# Nanobody mutations against a Stappiaceae PepSY domain-containing protein

Target, a PepSY domain-containing protein from Stappiaceae: MTHSKTCRSVQTGLLASSILIGTGAVAIAQIQTGDTVGTSVSQIAHKLETSGYDIREIEVKNNRIEVDVLLDGTKLEIKVDPRSGEVIRVEID

Starting nanobody, numbered sequentially along the chain: QVQLQESGGGLVQAGGSLRLSCAASGSISSKNSTTWYRQAPGKQREWVATMLKSGRLYYASSVEGRFTLSRDNAKNTVYLQMNSLKPEDTAVYYCNLYLEGEEYWGQGTQVTVSS

The predicted pose of the binder on its target:
């Protein structure tokens, strides 16, 4: 259990360092602010499902699409701007 | 190469029910995700419901409890059962299919709910 600062147990994987150089697997698995994921529910849901997220809820608001997901047991909320398709924010729940 | 055909729309009184169908033809392999959208005159297209490849179902809050998705894999058809219809459900309903990274749209079917 490599653990350190956050309460997520993670990672394994050798992911502890302050600089993220050696462990590309984690970077591949996590969607981050600024990533492009899609402009519609169907595109976003497809992207998240194929990226290993377990979708729990989808909510469409006037100017954003919010998706509650699980990744490795961690609950996250991903907010997407449907006009650009970019992730506005990823929040831990 | 994949074509979608929506059907089942029509005119119904408030409180009534309709079942929309989205039938896919062409080279459909197996699992796909299907989404319904709707667009009322003068409004932006609105997400209604999604069935993922896994079979998980998600609904917009405005229709949850009234609309139900189901699938008949033998017919490559996804159904949207719409119960307790309200005038605000009046719209053209579009089927969207996501298969192997490609997105397909139907031409739409009109649903009109009279008060």
């Amino acid at each position: 259990m490599t653990h350190s600062k956050t309460c997520r147990s993670v990672q394994t994987g050798l992911l502890a360092s302050s600089i993220l150089i050696g462990t590309g697997a984690v970077a591949i698995a996590q969607i981050q602010t600024g990533d492009t994921v899609g402009t519609s529910v169907s595109q976003i849901a497809h992207k998240l499902e194929t990226s290993g997220y377990d979708i729990r809820e989808i909510e469409v608001k006037n100017n954003r699409i919010e998706v509650d997901v699980l990744l490795d047991g961690t609950k996250l909320e991903i907010k997407v701007d449907p006009r650009s398709g970019e992730v506005i924010r990823v929040e831990i729940d | 190469q994949v074509q979608l055909q929506e059907s089942g729309g029509g005119l119904v009184q408030a409180g009534g029910s309709l079942r929309l169908s989205c039938a896919a033809s062409g080279s459909i392999s197996s699992k796909n995700s299907t989404t319904w959208y709707r667009q009322a005159p003068g409004k932006q297209r609105e997400w209604v419901a999604t069935m993922l490849k896994s079979g998980r179902l998600y609904y917009a809050s405005s229709v949850e409890g009234r609309f139900t998705l189901s699938r008949d894999n033998a017919k490559n058809t996804v159904y949207l059962q719409m119960n307790s219809l309200k005038p605000e459900d009046t719209a053209v309903y579009y089927c969207n299919l996501y298969l192997e990274g490609e997105e397909y749209w139907g031409q739409g079917t009109q649903v009109t709910v009279s008060s």

All structures and binding outcomes here come from prediction, and none has been measured.

## CDR contacts with the target's helix and strand

T35->N + Y58->L + E103->H is expected to weaken the complex greatly. In the parent, the starting nanobody, CDR1 T35 rests on target S42, CDR2 Y58 covers target I55 and I58 and hydrogen-bonds to the I55 backbone, and CDR3 E103 hydrogen-bonds to target S42 and Q43. The variant cannot be placed reliably, and no single mutation can be blamed.

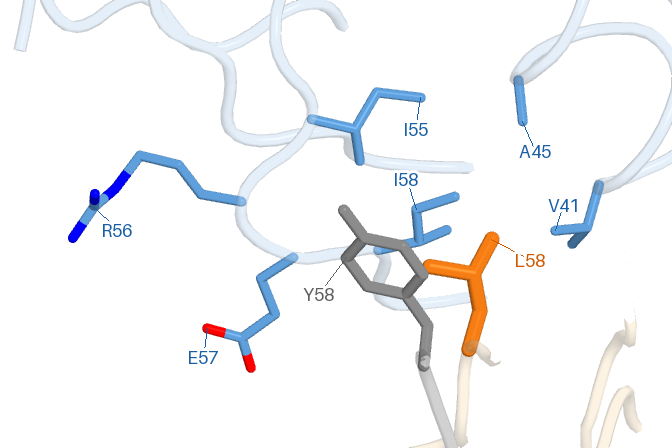
Y58->L near target I55, R56, E57 and I58, with the old side chain gray, the new one orange and target residues blue. Here and below, any dashes link polar atoms that lie close in one sampled model; the description keeps to bonds found in a majority of the models.

Variant E103->D, assessed against the target, shows a large predicted loss in affinity. Aspartate keeps the charge but is one methylene shorter, so it may fall short of target S42 and Q43 on the helix. No dependable binding mode emerges to confirm this.

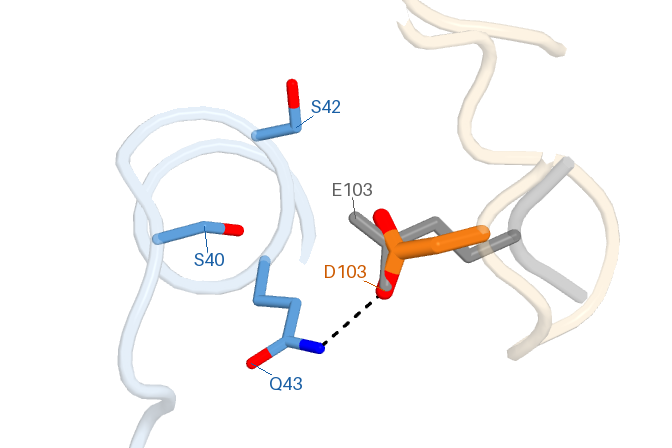
E103->D near target S40, S42 and Q43.

After T50->S + L52->N + E103->V, the binder is predicted to lose much of the parent's affinity. In CDR2, T50 grazes target V41 and L52 lies against target E49 and I55. The mutations reduce nonpolar surface there and remove the hydrogen-bonding group at binder position 103, and the variant's placement is uncertain.

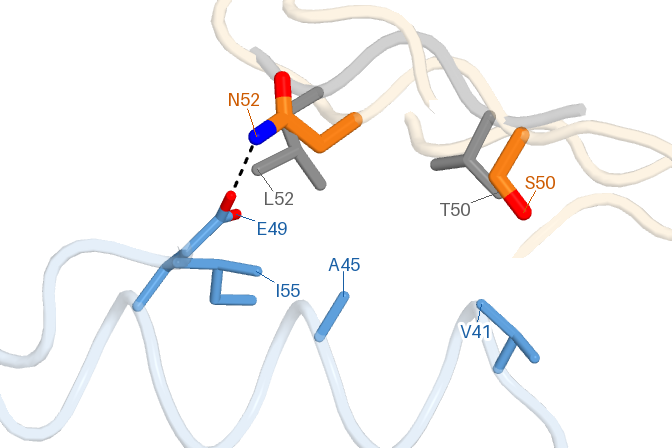
L52->N and T50->S near target V41, A45, E49 and I55.

S33->I is predicted to make binding stronger. The CDR1 serine has no lasting target contact, whereas isoleucine settles against target A45 and H46. Its larger, nonpolar side chain probably covers helix surface that serine leaves open. This design becomes the parent.

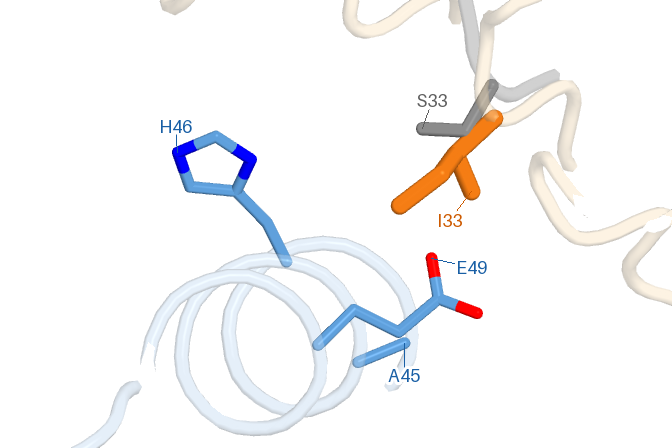
S33->I near target A45, H46 and E49.

## The CDR2 face and the CDR3 loop

Y58->H + N96->Y + G101->Q is expected to weaken the complex sharply. Binder Y58 spans the target strand from I55 to I58, while CDR3 N96 and G101 only brush target S42 and H46, respectively. A smaller, more polar ring or added CDR3 bulk could spoil the fit, but no reliable complex is available to tell.

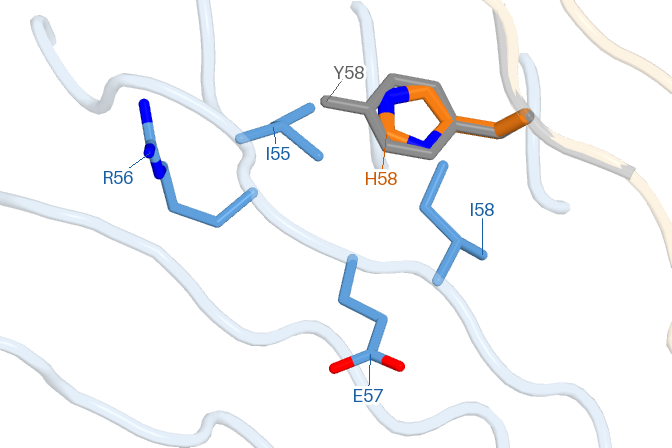
Y58->H near target I55 to I58, laid onto the parent's pose.

For L52->E + N96->S + E103->W, the prediction is a large loss in affinity. Binder N96 and E103 have only marginal helix contacts in this parent. Glutamate at position 52 would put a negative charge beside target E49, a plausible liability, though the binding mode is unresolved.

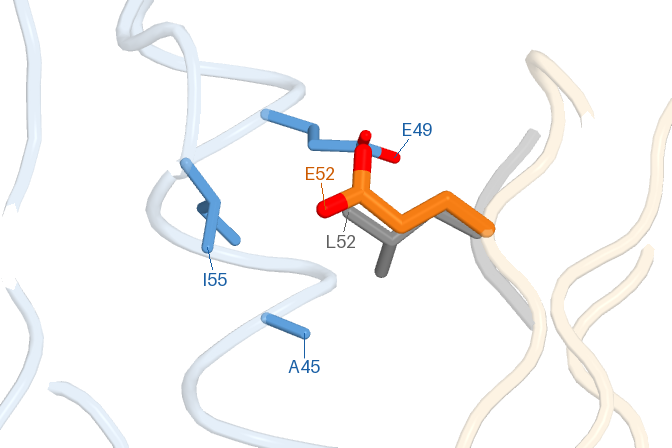
L52->E near target A45, E49 and I55, laid onto the parent's pose.

After L52->W + K53->P + Y98->T, modelled affinity falls far below the parent's, and no clear pose forms. Tryptophan may crowd target E49 and I55, and proline constrains CDR2 where K53 skims target E49 and T50. Threonine also removes the CDR3 ring that lies across target S42, Q43 and H46.

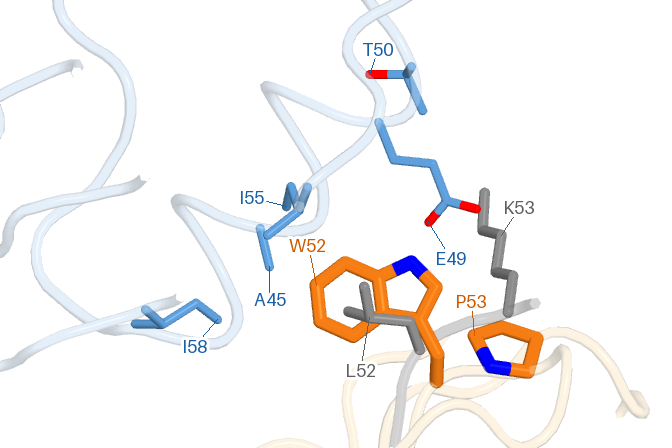
L52->W and K53->P near target E49, T50 and I55.

Y58->F + L99->Q + E103->H makes predicted binding stronger. Binder F58 still covers target I55 to I58, without tyrosine's backbone hydrogen bond. H103 sits against target Q43, while CDR3 position 99 has no steady contact before or after. Elsewhere, binder I33 gains contact with target S42 and binder T50 with target V41, while framework Y37 loses its hydrogen bonds and packing with S42.

The interface thus seems to trade polar contacts for packing, although the gain cannot be assigned to one mutation. All three are carried into the new parent.

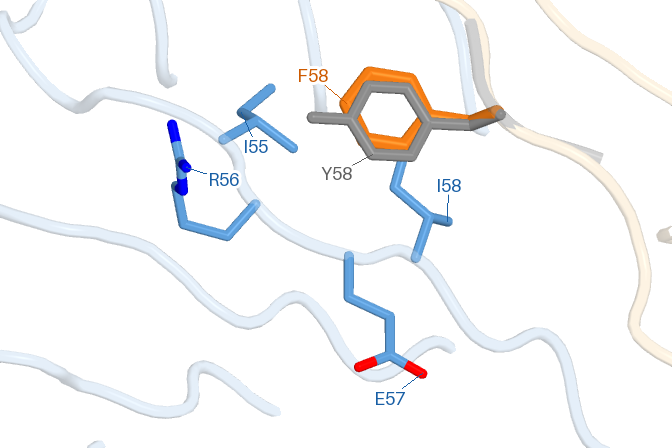
Y58->F near target I55, R56, E57 and I58.

## The aromatic positions and their neighbors

Y98->F is expected to leave the complex about as stable as before. Either ring lies on target S42, Q43 and H46, suggesting that the hydroxyl contributes little. The parent keeps Y98.

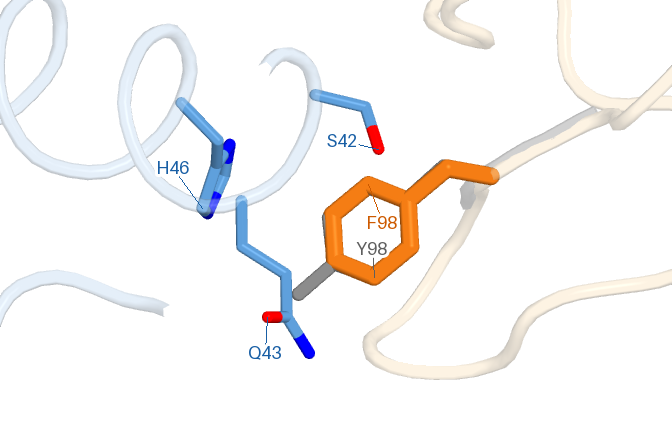
Y98->F near target S42, Q43 and H46.

Variant F58->Y shows a large computed loss in affinity and cannot be positioned with confidence. It adds only a hydroxyl to the ring covering target I55 to I58. Because earlier parents accommodate tyrosine here, the preference for phenylalanine probably depends on the accompanying Q99 and H103. The contacts alone do not explain it.

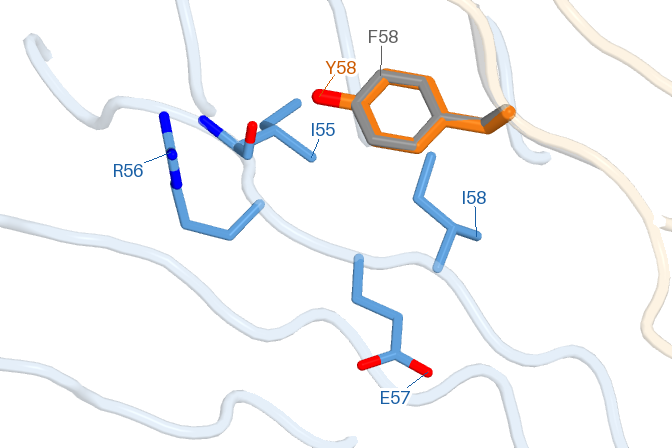
F58->Y near target I55 to I58, laid onto the parent's pose.

After Q99->V, the binder is predicted to have lower affinity than the parent. Neither residue makes steady contact with the target, so any effect is presumably indirect, perhaps through the shape of CDR3.

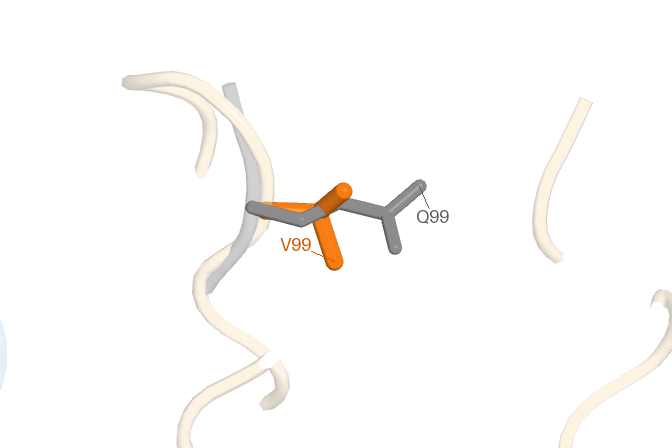
Q99->V, with no target residue close enough to be drawn.

T35->N + F58->E + N96->Q is predicted to make binding much weaker, with no settled pose. Binder T35 and N96 only graze target S42. Glutamate at position 58 replaces a ring with a charge near target E57 and the nonpolar I55 and I58, which may be the costliest change.

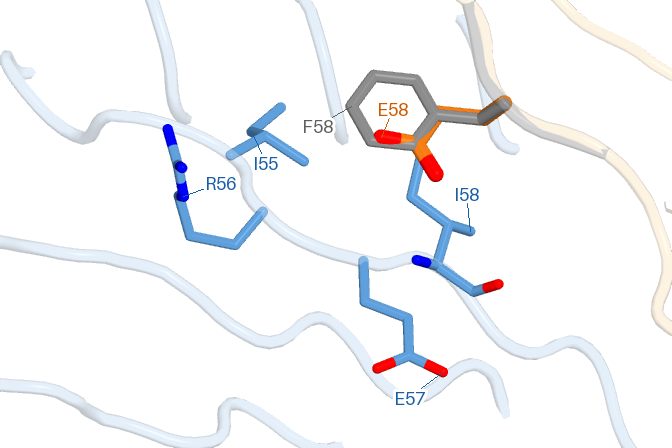
F58->E near target I55 to I58, laid onto the parent's pose.

Y59->I is expected to leave affinity roughly unchanged. This CDR2 tyrosine makes only glancing contact with target I58, and isoleucine makes none that persists. The position appears peripheral, and Y59 is retained.

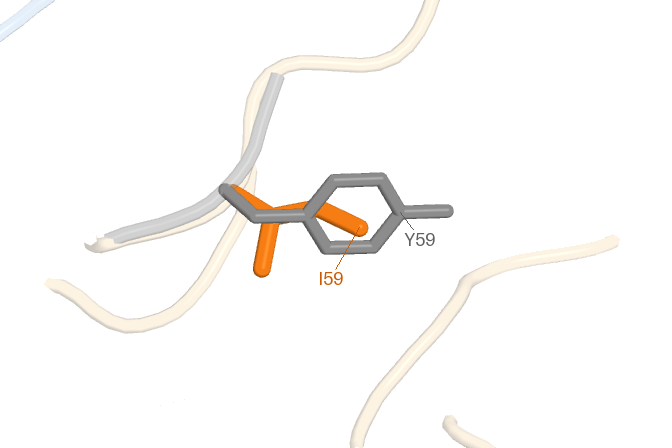
Y59->I, with no target residue close enough to be drawn.

## Around target H46 and E49

For I33->K + S54->T + Y98->R, the prediction is a large loss in affinity, without a credible pose. Binder I33 and Y98 both lean on target S42 and H46, while CDR2 S54 just reaches target E49. Long, positively charged side chains may be poor replacements for the isoleucine and ring on this helix patch.

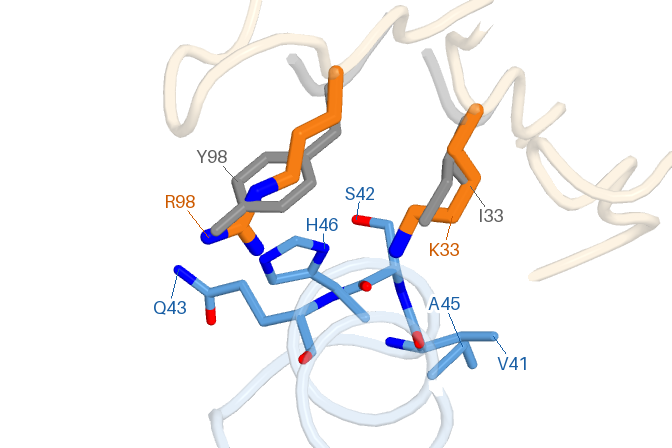
Y98->R and I33->K near target S42, Q43 and H46, laid onto the parent's pose.

After I33->H + R56->Y + Y98->S, computed affinity drops far below the parent's. CDR2 R56 forms a salt bridge with target D54 and a hydrogen bond to the target I55 backbone, and tyrosine cannot supply that charge. The other mutations alter both helix-packing side chains. With the variant's placement uncertain, these effects cannot be separated.

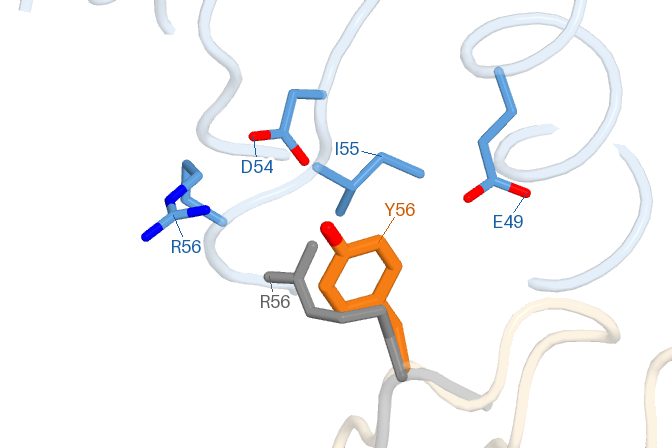
R56->Y near target D54, I55 and R56, laid onto the parent's pose.

T50->V + L52->F + K53->R makes modelled binding much weaker. In the parent, binder T50 meets target V41, L52 meets target E49, and K53 hydrogen-bonds to target H46. The substitutions are fairly conservative, yet no reliable complex results. CDR2 may have little room for larger side chains.

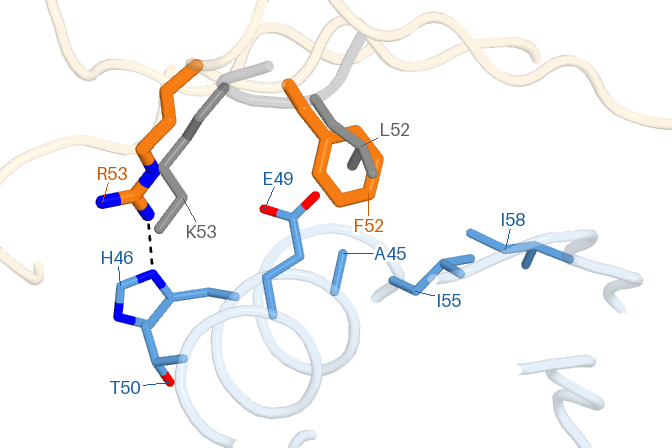
L52->F and K53->R near target H46, E49 and I55.

L52->V + F58->Y + Y98->R is expected to weaken the complex greatly and leaves the pose undefined. Valine shortens the side chain facing target E49, and arginine replaces the ring on the target helix. F58->Y alone already gives a large predicted loss, so little can be learned about the other two.

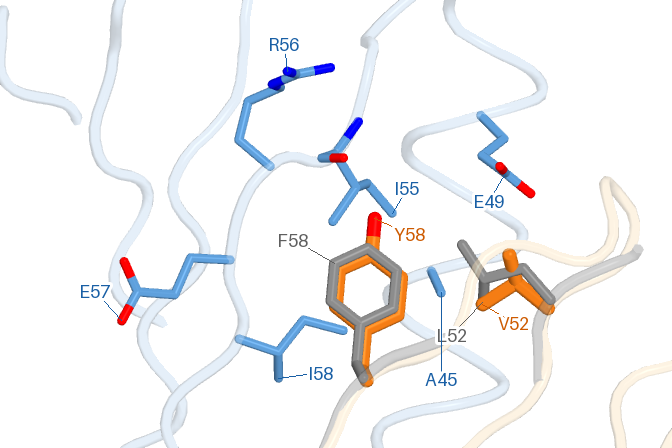
F58->Y and L52->V near target E49 and I55 to I58, laid onto the parent's pose.

Variant T35->Q + L52->Y + Y98->Q shows a large predicted loss in affinity and no trustworthy placement. It enlarges the binder side chains facing target S42 and E49, and swaps the ring over target S42, Q43 and H46 for a flexible amide. Crowding or lost packing could be responsible.

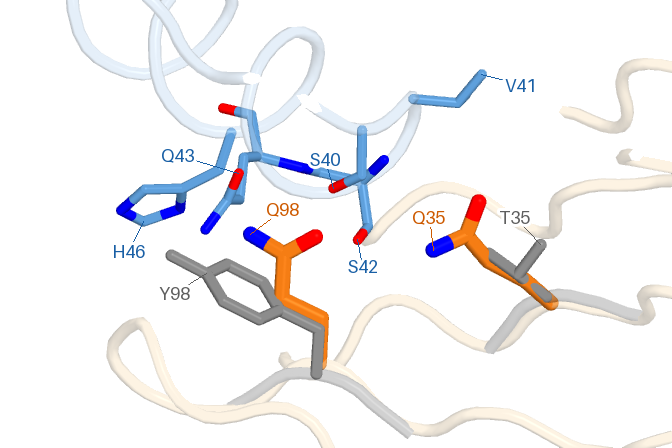
Y98->Q and T35->Q near target S42, Q43 and H46, laid onto the parent's pose.

After I28->V + Y98->F + G101->L, the binder is predicted to gain affinity over the parent. Binder F98 keeps the ring's helix contacts, and L101 reaches target H46, which glycine does not steadily contact. CDR1 position 28 has no lasting contact in either form. Since Y98->F alone is about neutral, the leucine is the likeliest contributor, though it is not tested separately. All three mutations are kept.

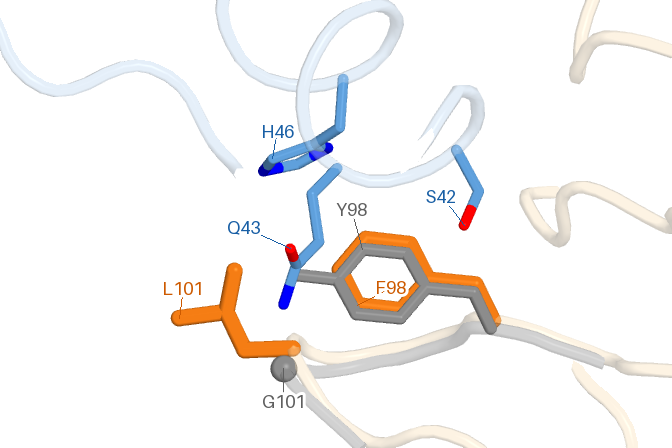
Y98->F and G101->L near target S42, Q43 and H46.

## The whole interface

The best design carries I28->V + S33->I + Y58->F + Y98->F + L99->Q + G101->L + E103->H. Its interface is modelled with confidence, and it is predicted to bind far better than the starting nanobody.

Final sequence: QVQLQESGGGLVQAGGSLRLSCAASGSVSSKNITTWYRQAPGKQREWVATMLKSGRLFYASSVEGRFTLSRDNAKNTVYLQMNSLKPEDTAVYYCNLFQELEHYWGQGTQVTVSS

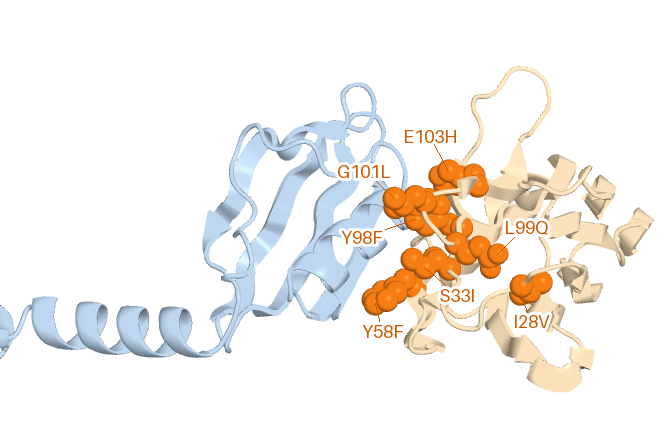
The final complex, with the target pale blue, the binder pale orange and side chains that differ from the start as orange spheres.

On the target helix, the predictions favor nonpolar coverage of S42, Q43 and H46: isoleucine at binder position 33, an aromatic ring at 98 and probably leucine at 101. Binder K53 and H103 add hydrogen bonds to target H46 and Q43, respectively.

Along the target strand, they favor phenylalanine at binder position 58 over I55 to I58, once Q99 and H103 are present. Binder R56 pairs with target D54 and the I55 backbone. Framework W47, never mutated, covers target V41, I58 and V60, and binder T50 also meets V41. Glutamine is preferred to valine at binder position 99, while position 59 tolerates isoleucine.

The predictions argue against shortening binder E103 to aspartate or restoring the hydroxyl at position 58. They also disfavor replacing L52, removing the ring at 98 and placing charged residues at 33 or 58, although that evidence comes only from combined mutations.